# Side-chain swaps in an antibody Fv against SinR

The target is the HTH-type transcriptional regulator SinR from Bacillota.

Target sequence: MKQDKVKYDFMVFGQAIKEERKAKGISRNQLADKLNIAPRYIASIENSGQHPSLQIFYELVAFLDVSG

Starting Fv, with VH and VL each numbered sequentially: VH: EVQLLESGGGLVQPGGSLRLSCAASGFTISRYLMSWVRQAPGKGLEWVSSILSRGNGIYYADSVKGRFTISRDNSKNTLYLQMNSLRAEDTAVYYCARGLSVRYNGKGGLDVWGQGTTVTVSS VL: QAVLTQPASLSASPGASASLTCTLRSGISVGSYWIYWYQQKPGSPPQYLLRYYSDSDKQQGSGVPSRFSGSKDASANAGILLISGLQSEDEADYYCMIVHSNSIVFGGGTKLTVL

Folding the sequences together gives this model.
Amino acid sequence: MKQDKVKYDFMVFGQAIKEERKAKGISRNQLADKLNIAPRYIASIENSGQHPSLQIFYELVAFLDVSG
Amino acid sequence: EVQLLESGGGLVQPGGSLRLSCAASGFTISRYLMSWVRQAPGKGLEWVSSILSRGNGIYYADSVKGRFTISRDNSKNTLYLQMNSLRAEDTAVYYCARGLSVRYNGKGGLDVWGQGTTVTVSS
Amino acid sequence: QAVLTQPASLSASPGASASLTCTLRSGISVGSYWIYWYQQKPGSPPQYLLRYYSDSDKQQGSGVPSRFSGSKDASANAGILLISGLQSEDEADYYCMIVHSNSIVFGGGTKLTVL
């Protein structure tokens, strides 16, 4: 089903974000503060395959890249 | 050497269609957000569309929604832009650009650009 | 009102500094955005220079000289590209860019003349 495939793809993205964040020692609260969003939205992206806006995608990747 | 090469531009009448291709070499597009950006003669840069590394996140500028379709074929290492219902204001050089990657490198957004392919929409 | 506003032109002398501004419209705050900068010379595609969020969150493009740097002026709601030690080859068009909501947005560009 088209909906299931989209959810699965963002589940893999969410897991990659979670792994990279943890590897760099960054809490969800710290990342949420940098992005000016609620920590539960990051948790939704990481754990539930929440479909991010293009802005949130760029911000997540950009922040995690420089935080190492 | 990392390169992007656009093709498929040309002269077309209003209402016509073109399909642009962007062949990548020296890297695998499957890891990157890929974008199309255009520039009308003598004008600034205008973002057209982006597609995420997995192909499911697709974003369009309001000016092209419903008329343009971005796609990628990772097995051919190629990005596409199908342009339908073309208008005079779509006349521009169309650039293919590489965006961010989730893993292994923090390249800036749109860090590799092709040389562009020219689309002219004229009656 | 445009999302990003850049002055159309700026002139500066060789060896001096140029400060290029990228002002965000009212209703969005420069403090919440990565500001990306691109250089474009006539007949060539744009080239990525750098991105800036804060002094601790920034990235220089590959091969981009350190005399190019980013900053922000919160009171002006603007991103800043500083080019120090200006050289004749710095004469180009400069674009800022942000990712806003579901869109990539470029400024109108500034033509820098080194005279």

Nothing here is measured in an experiment; structures and binding effects alike are computational predictions.

## CDR-H2 and the CDR-L3 backbone

The first step is VH Arg54→Glu / VH Asn105→Gly / VL Ser101→Gly. VH Arg54 lies against SinR's Asp9 and Val12 (target residues carry no VH or VL label), and VH Asn105 grazes Asp65. VL Ser101 hydrogen-bonds through its backbone to Leu54 and Gln55.

Predicted affinity increases greatly, and this becomes the parent sequence. VH Glu54 only brushes Asp9, and VH Gly105 still grazes Asp65. VL Gly101 keeps the bonds to Gln55, while the backbone of VH Gly109 gains one to Tyr58. The glycines may let the loops settle more comfortably, but the contacts hardly explain so large a gain, and no single swap can take credit.

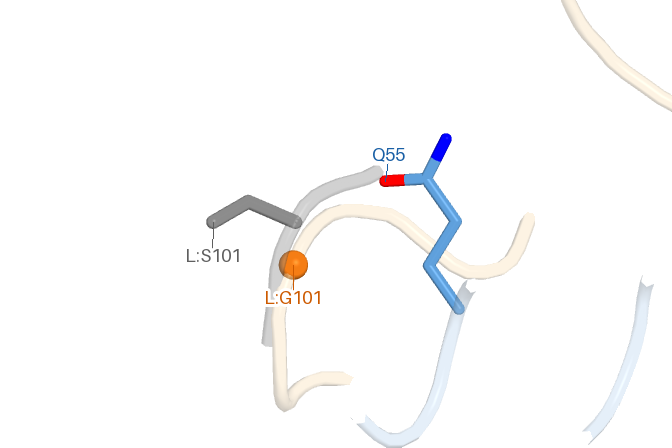
VL Ser101→Gly beside Gln55, with the old side chain gray, the new residue orange and the target blue. Here and below, any dashes link polar atoms that lie close in one sampled model; only those that persist from model to model count as bonds in the text.

Step 2 tries VH Glu54→Tyr / VL Gly101→Pro / VL Ser103→Ala. The glycine bonds to Gln55, while the glutamate and serine just reach Asp9 and Leu54, respectively. The modelled interaction gets weaker. VH Tyr54 rests on Val12 and Phe13 and VL Ala103 stays peripheral, but VH Asn56 loses Asp9. VL Pro101 touches Gln55 without hydrogen bonding; proline has no backbone NH to donate, which plausibly contributes.

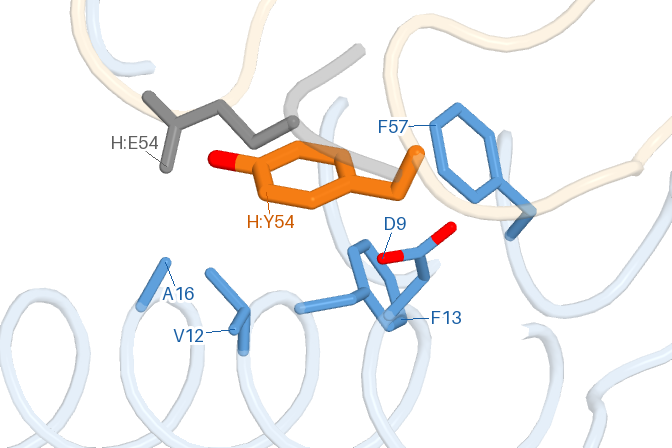
VH Glu54→Tyr near Asp9, Val12 and Phe13.

## CDR-H3 and the neighbouring loops

Step 3 is VH Leu33→Pro / VH Arg103→Glu / VL Tyr33→Phe. The leucine sits against Phe57 and Tyr58, the arginine touches Ala16 and forms a salt bridge with Glu19, and the tyrosine skims Gln55. Predicted affinity is far lower, and the complex cannot be placed reliably. Putting an acid opposite Glu19 is a likely liability, though proline could also distort CDR-H1.

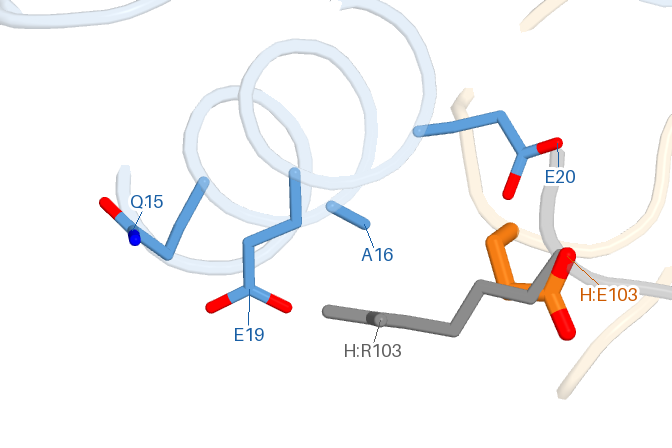
VH Arg103→Glu near Ala16, Glu19 and Glu20, overlaid on the parent's pose.

In step 4, VH Val102→Tyr / VL Val99→Tyr replaces a VH valine nestled among Phe13, Ala16, Ile17 and Val61 and a VL valine against Leu54, Gln55 and Tyr58. The modelled interface deteriorates. VL Tyr99 keeps the same partners, while VH Tyr102 trades Ile17 for Tyr8 and adds a backbone bond to Ser67. VH Leu100 gains a backbone bond to Tyr58, but VH Leu33 comes off Phe57 and VH Arg103 off Ala16. The rings may fit only by displacing their neighbours.

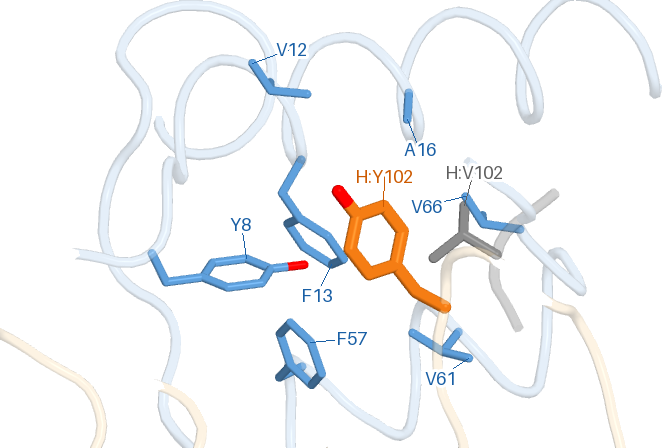
VH Val102→Tyr among Tyr8, Phe13, Ala16 and Val61.

Step 5 combines VH Val102→Tyr / VH Gly109→Tyr / VL Asn102→His. Besides the valine's hydrophobic patch, this involves the glycine's backbone bond to Tyr58 and the asparagine's bond to the Leu54 backbone. The set is predicted to be very harmful, and no dependable pose emerges. Two added rings may overcrowd CDR-H3, although the histidine could share the blame.

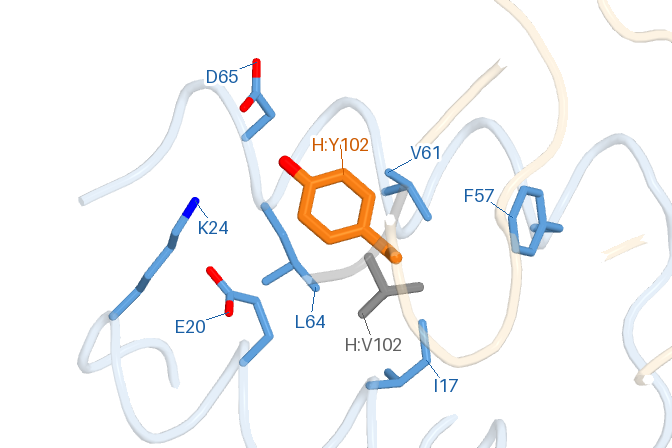
VH Val102→Tyr near Ile17, Glu20 and Val61, superimposed on the parent's pose.

Next comes VH Val102→Leu / VL Trp34→Tyr / VL Asn102→Asp. The valine and asparagine start with those same contacts, and the tryptophan covers Ala62, Phe63 and Val66. Predicted affinity is essentially unchanged, so the parent sequence stays.

VH Leu102 leaves Phe13 but adds Glu20 and Leu64, and VL Asp102 preserves the Leu54 bond. VL Tyr34 meets Glu59 and Ala62, while VL Tyr53 and VL Asp57 lose Phe63. An aliphatic side chain and a hydrogen-bond acceptor seem to be adequate stand-ins at the two positions numbered 102, though gains and losses may cancel.

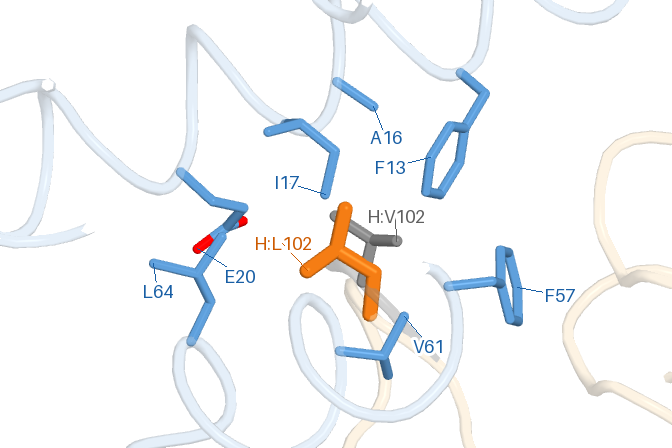
VH Val102→Leu among Ala16, Ile17, Glu20, Val61 and Leu64.

Step 7, VH Gly109→Val / VL Tyr53→Asp, changes the glycine bonded to Tyr58 and a tyrosine that leans on Phe63 while bonding to the Lys34 backbone. Predicted affinity decreases sharply, with no trustworthy pose. Aspartate cannot reproduce a ring's packing, and a branched valine may strain the loop; either could be responsible.

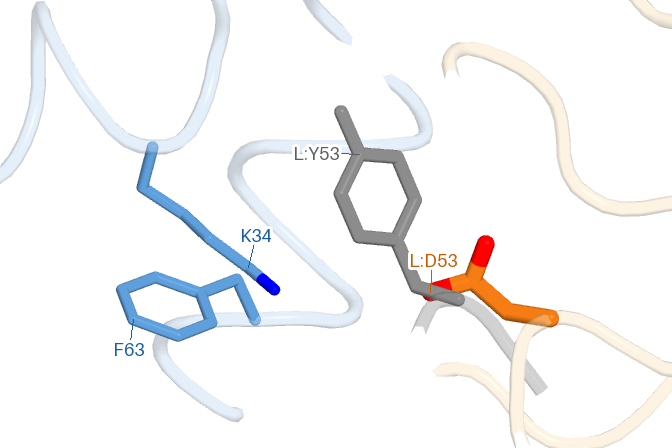
VL Tyr53→Asp beside Lys34 and Phe63.

Step 8 is VH Leu33→Phe / VH Arg103→Phe / VL Tyr33→Lys. In the parent sequence, these contact Phe57 and Tyr58, Ala16 and Glu19, and (faintly) Gln55, respectively. The modelled interaction gets much weaker, and the binding geometry is uncertain. As in step 3, Glu19 is denied its positive partner, but both steps change the same three positions, so the salt bridge's importance remains an inference.

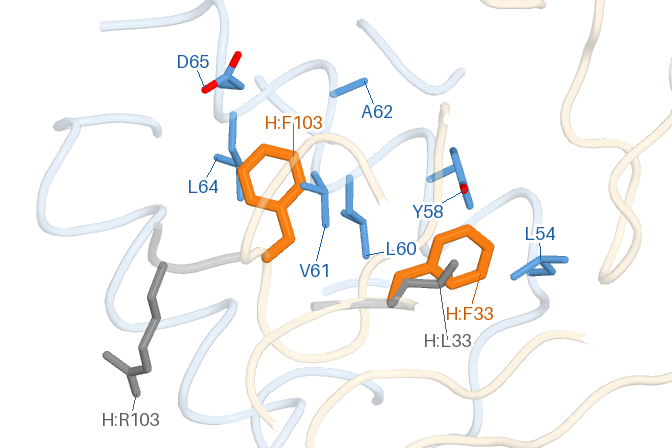
VH Arg103→Phe / VH Leu33→Phe laid onto the parent's pose, with Leu54, Tyr58, Val61 and Asp65 shown.

## Around Tyr58 and Asp65

Step 9 brings VH Gly106→Arg / VH Gly109→Trp / VL Arg51→Trp. The glycines make backbone bonds to Asp65 and Tyr58, respectively, and the framework arginine touches Ala62 and pairs with Asp65. Predicted affinity is lower.

The pose shifts: VH Trp109 lies against Leu54 and Tyr58, VH Leu33 loses Phe57 and Tyr58, and CDR-H2 picks up Lys7 and Tyr8. VL Trp51 merely grazes Val66, and VH Arg106 scarcely reaches Asp65. Apparently a positive charge elsewhere does not replace the lost salt bridge.

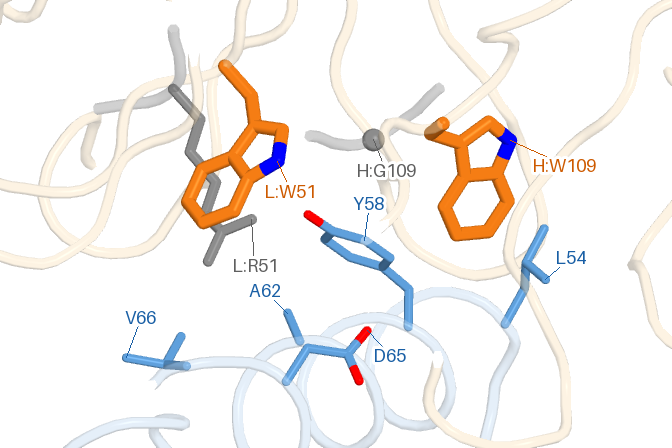
VL Arg51→Trp / VH Gly109→Trp with Leu54, Tyr58, Asp65 and Val66.

In step 10, VH Leu100→Gly / VL His100→Leu replaces a leucine resting on Tyr58 and Val61 and a histidine at the edge of Gln55. The pair is predicted to be harmless but no improvement, and it is not kept. VH Gly100 only skims Phe57 and Val61, and VL Leu100 remains marginal. VH Asn56 moves from Asp9 to His51, and VH Gly109 loses its Tyr58 bond. The contacts do not explain why these losses cost so little.

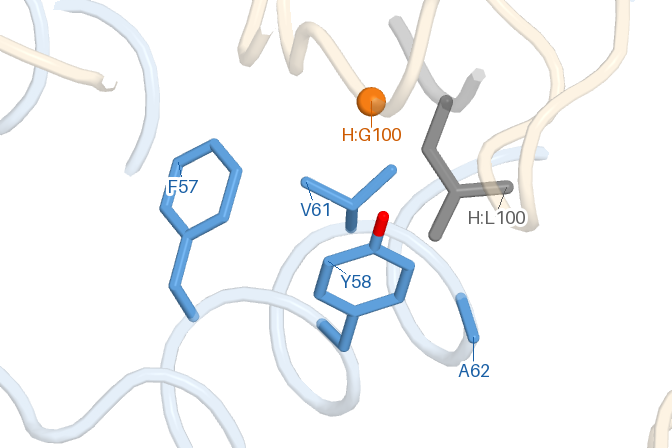
VH Leu100→Gly beside Phe57, Tyr58 and Val61.

Step 11, VH Leu100→Met / VL Tyr36→Asn, changes the same leucine along with a tyrosine that lightly touches Tyr58 and Ala62. The modelled interface improves, making this the new parent sequence.

VH Met100 spans Tyr58, Val61 and Ala62, and VL Asn36 hydrogen-bonds to Tyr58. Tyr58 also gains packing from VL Trp34 and a bond from VL Arg51, while losing VH Leu33 and VH Gly109. VL Gln59 adds a bond to Asp65. Flexible methionine and the smaller, polar asparagine may together let Tyr58 settle against VL, but their contributions cannot be separated.

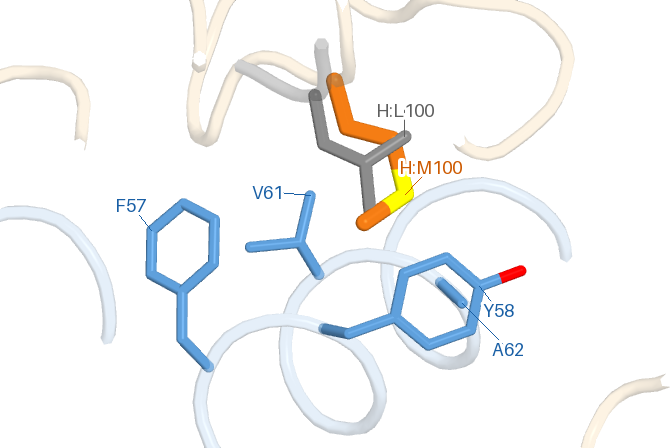
VH Leu100→Met with Tyr58, Val61 and Ala62.

## The VL contacts and the rim of the site

Step 12 is VH Gly106→Thr / VL Tyr53→Asp / VL Gly101→Ser. VH Gly106 now only brushes Asp65, the tyrosine holds Lys34 and Phe63, and VL Gly101 makes backbone bonds to Leu54 and Gln55. Predicted affinity decreases steeply.

VH Thr106 gains a hydrogen bond to Asp65, VL Asp53 forms a salt bridge with Lys34, and VL Ser101 keeps the backbone bonds. However, Phe63 loses both the tyrosine and VL Trp34, suggesting that new polar contacts do not repay lost aromatic packing.

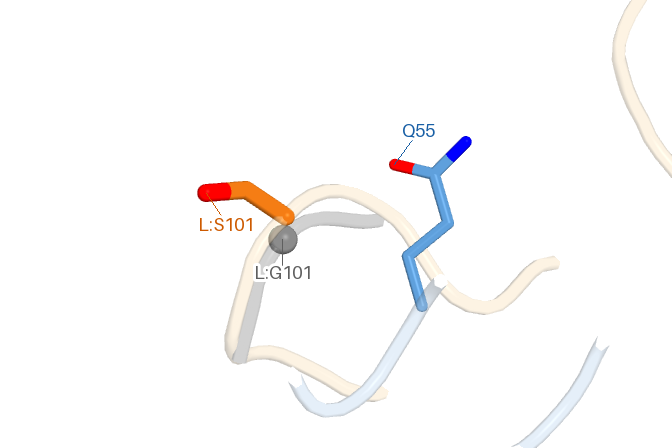
VL Gly101→Ser beside Gln55.

Step 13 tests VH Gly57→Leu / VL Arg51→Trp / VL Gly101→Thr. VH Gly57 grazes Phe10, the arginine engages Tyr58, Ala62 and Asp65, and VL Gly101 bonds as before. The result is a much weaker modelled interaction.

VH Leu57 reaches Phe13, His51 and Pro52, and VL Thr101 retains the backbone bonds. VL Trp51, though, has no lasting contact, and VH Asn56 loses Asp9. Removing the arginine's polar network is a likely cause, consistent with step 9.

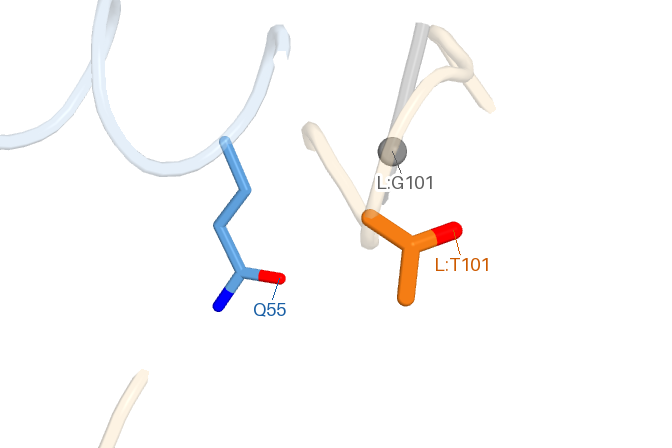
VL Gly101→Thr next to Gln55.

With VL Ser56→Thr / VL Asn102→Trp, step 14 changes a serine with no stable target contact and the asparagine bonded to the Leu54 backbone. Predicted affinity decreases. VL Thr56 stays uninvolved, while VL Trp102 lies over His51, Pro52 and Ser53 without that bond. Despite new contacts for VH Trp47 and VH Glu54, the bonds from VH Asn56 to Asp9 and from VL Tyr53 to Lys34 disappear. The bulky ring may be reseating the target.

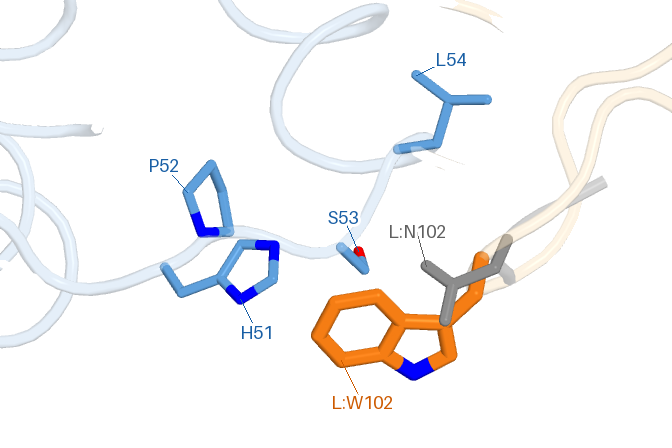
VL Asn102→Trp with His51, Pro52, Ser53 and Leu54.

Step 15 applies VH Ser101→Tyr / VL Arg51→Met / VL Tyr53→Val. The serine just reaches Val61, the arginine holds Tyr58, Ala62 and Asp65, and the tyrosine bridges Lys34 and Phe63. The modelled interface deteriorates severely, leaving no reliable pose. Neither new VL side chain can make its predecessor's polar bonds, which probably matters, and the added VH ring may also crowd the site.

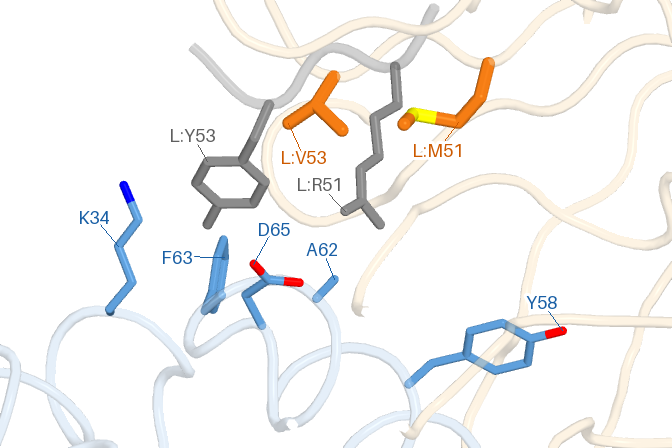
VL Arg51→Met / VL Tyr53→Val overlaid on the parent's pose, near Lys34, Tyr58, Phe63 and Asp65.

Step 16, VH Gly106→His / VL Asn102→Leu, replaces the glycine near Asp65 and the asparagine bonded to Leu54. The pair is predicted to be harmful. VH His106 still only grazes Asp65, and VL Leu102 rests on Ser53. Leucine is close to asparagine in size but lacks its amide, so the missing hydrogen bond is a reasonable suspect.

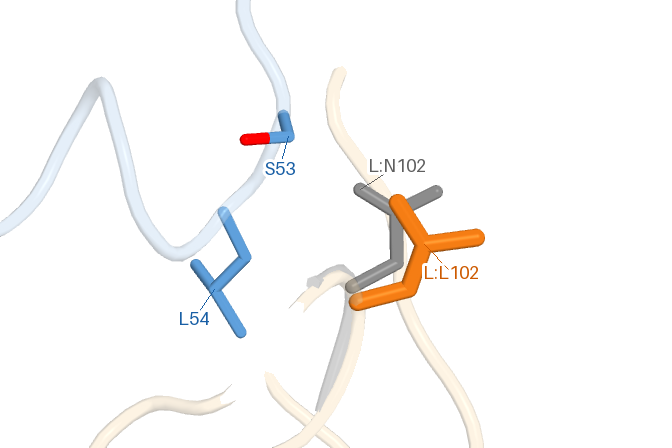
VL Asn102→Leu beside Ser53 and Leu54.

Step 17 is VH Tyr59→Glu / VL Trp34→Tyr / VL Ser56→Gln. The tyrosine bonds to His51 and the Pro52 backbone and leans on Leu54. The tryptophan covers Tyr58, Ala62, Phe63 and Val66, while the serine has no regular partner. Predicted affinity is lower.

VH Glu59 and VL Gln56 only brush His51 and Val66, respectively, and VL Tyr34 contacts Glu59 and Ala62. VL Arg51 loses its Tyr58 bond, and VH Glu54 approaches the like-charged Asp9. Since VL Trp34→Tyr is part of the neutral step 6, losing VH Tyr59 seems the likelier cause, although the parent sequence differs.

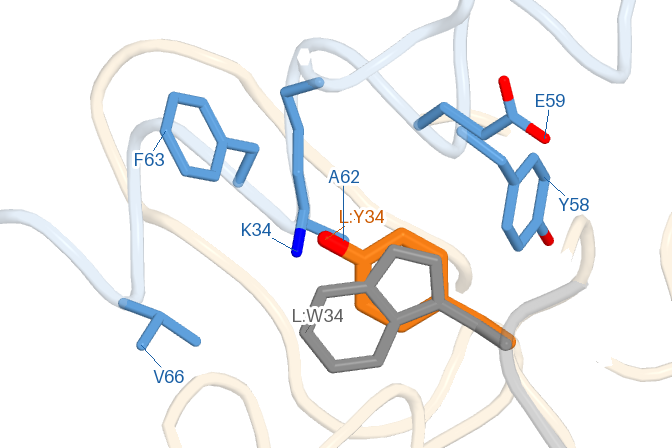
VL Trp34→Tyr among Tyr58, Glu59, Ala62, Phe63 and Val66.

## The whole SinR site

The best design comes from step 11 and carries VH Arg54→Glu / VH Leu100→Met / VH Asn105→Gly / VL Tyr36→Asn / VL Ser101→Gly. Its predicted affinity is far higher than the starting Fv's, and its interface is modelled with moderate confidence.

Its sequence is: VH: EVQLLESGGGLVQPGGSLRLSCAASGFTISRYLMSWVRQAPGKGLEWVSSILSEGNGIYYADSVKGRFTISRDNSKNTLYLQMNSLRAEDTAVYYCARGMSVRYGGKGGLDVWGQGTTVTVSS VL: QAVLTQPASLSASPGASASLTCTLRSGISVGSYWINWYQQKPGSPPQYLLRYYSDSDKQQGSGVPSRFSGSKDASANAGILLISGLQSEDEADYYCMIVHGNSIVFGGGTKLTVL

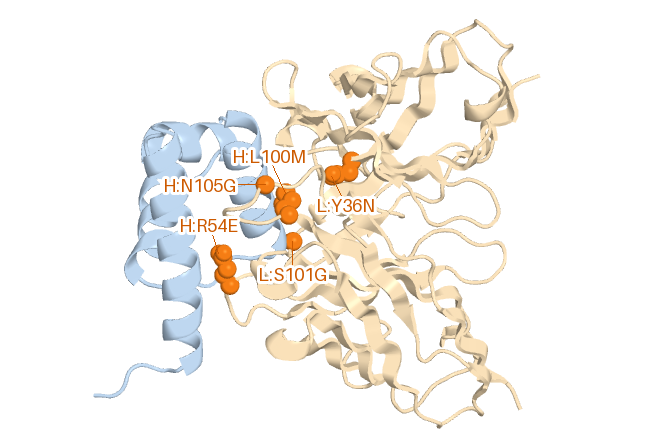
The final complex, with SinR pale blue, the Fv pale orange and side chains that differ from the start as orange spheres.

Because every step changes several residues, the preferences at each position are inferred. The predictions favor hydrophobic cover along SinR's Leu54–Val66 helix: VH Met100 over Tyr58, Val61 and Ala62, VH Leu33 on Phe57, and the aromatic VL Trp34 and VL Tyr53 around Phe63. At VH position 102, facing Ala16 and Ile17, they favor valine or leucine over tyrosine.

Around that core, they favor well-placed polar groups: VL Asn36 at Tyr58, VL Arg51 at Tyr58 and Asp65, VH Arg103 at Glu19, and VH Tyr59 at His51 and Pro52. Near Leu54 and Gln55, the best-faring designs have glycine at VL position 101 and a small acceptor, asparagine or perhaps aspartate, at VL position 102.

The predictions argue against bulky replacements for VH Gly109, proline where the backbone makes hydrogen bonds, and removal of either salt-bridging arginine. They also disfavor trading the ring of VL Tyr53 for a charge, even when that creates a new salt bridge.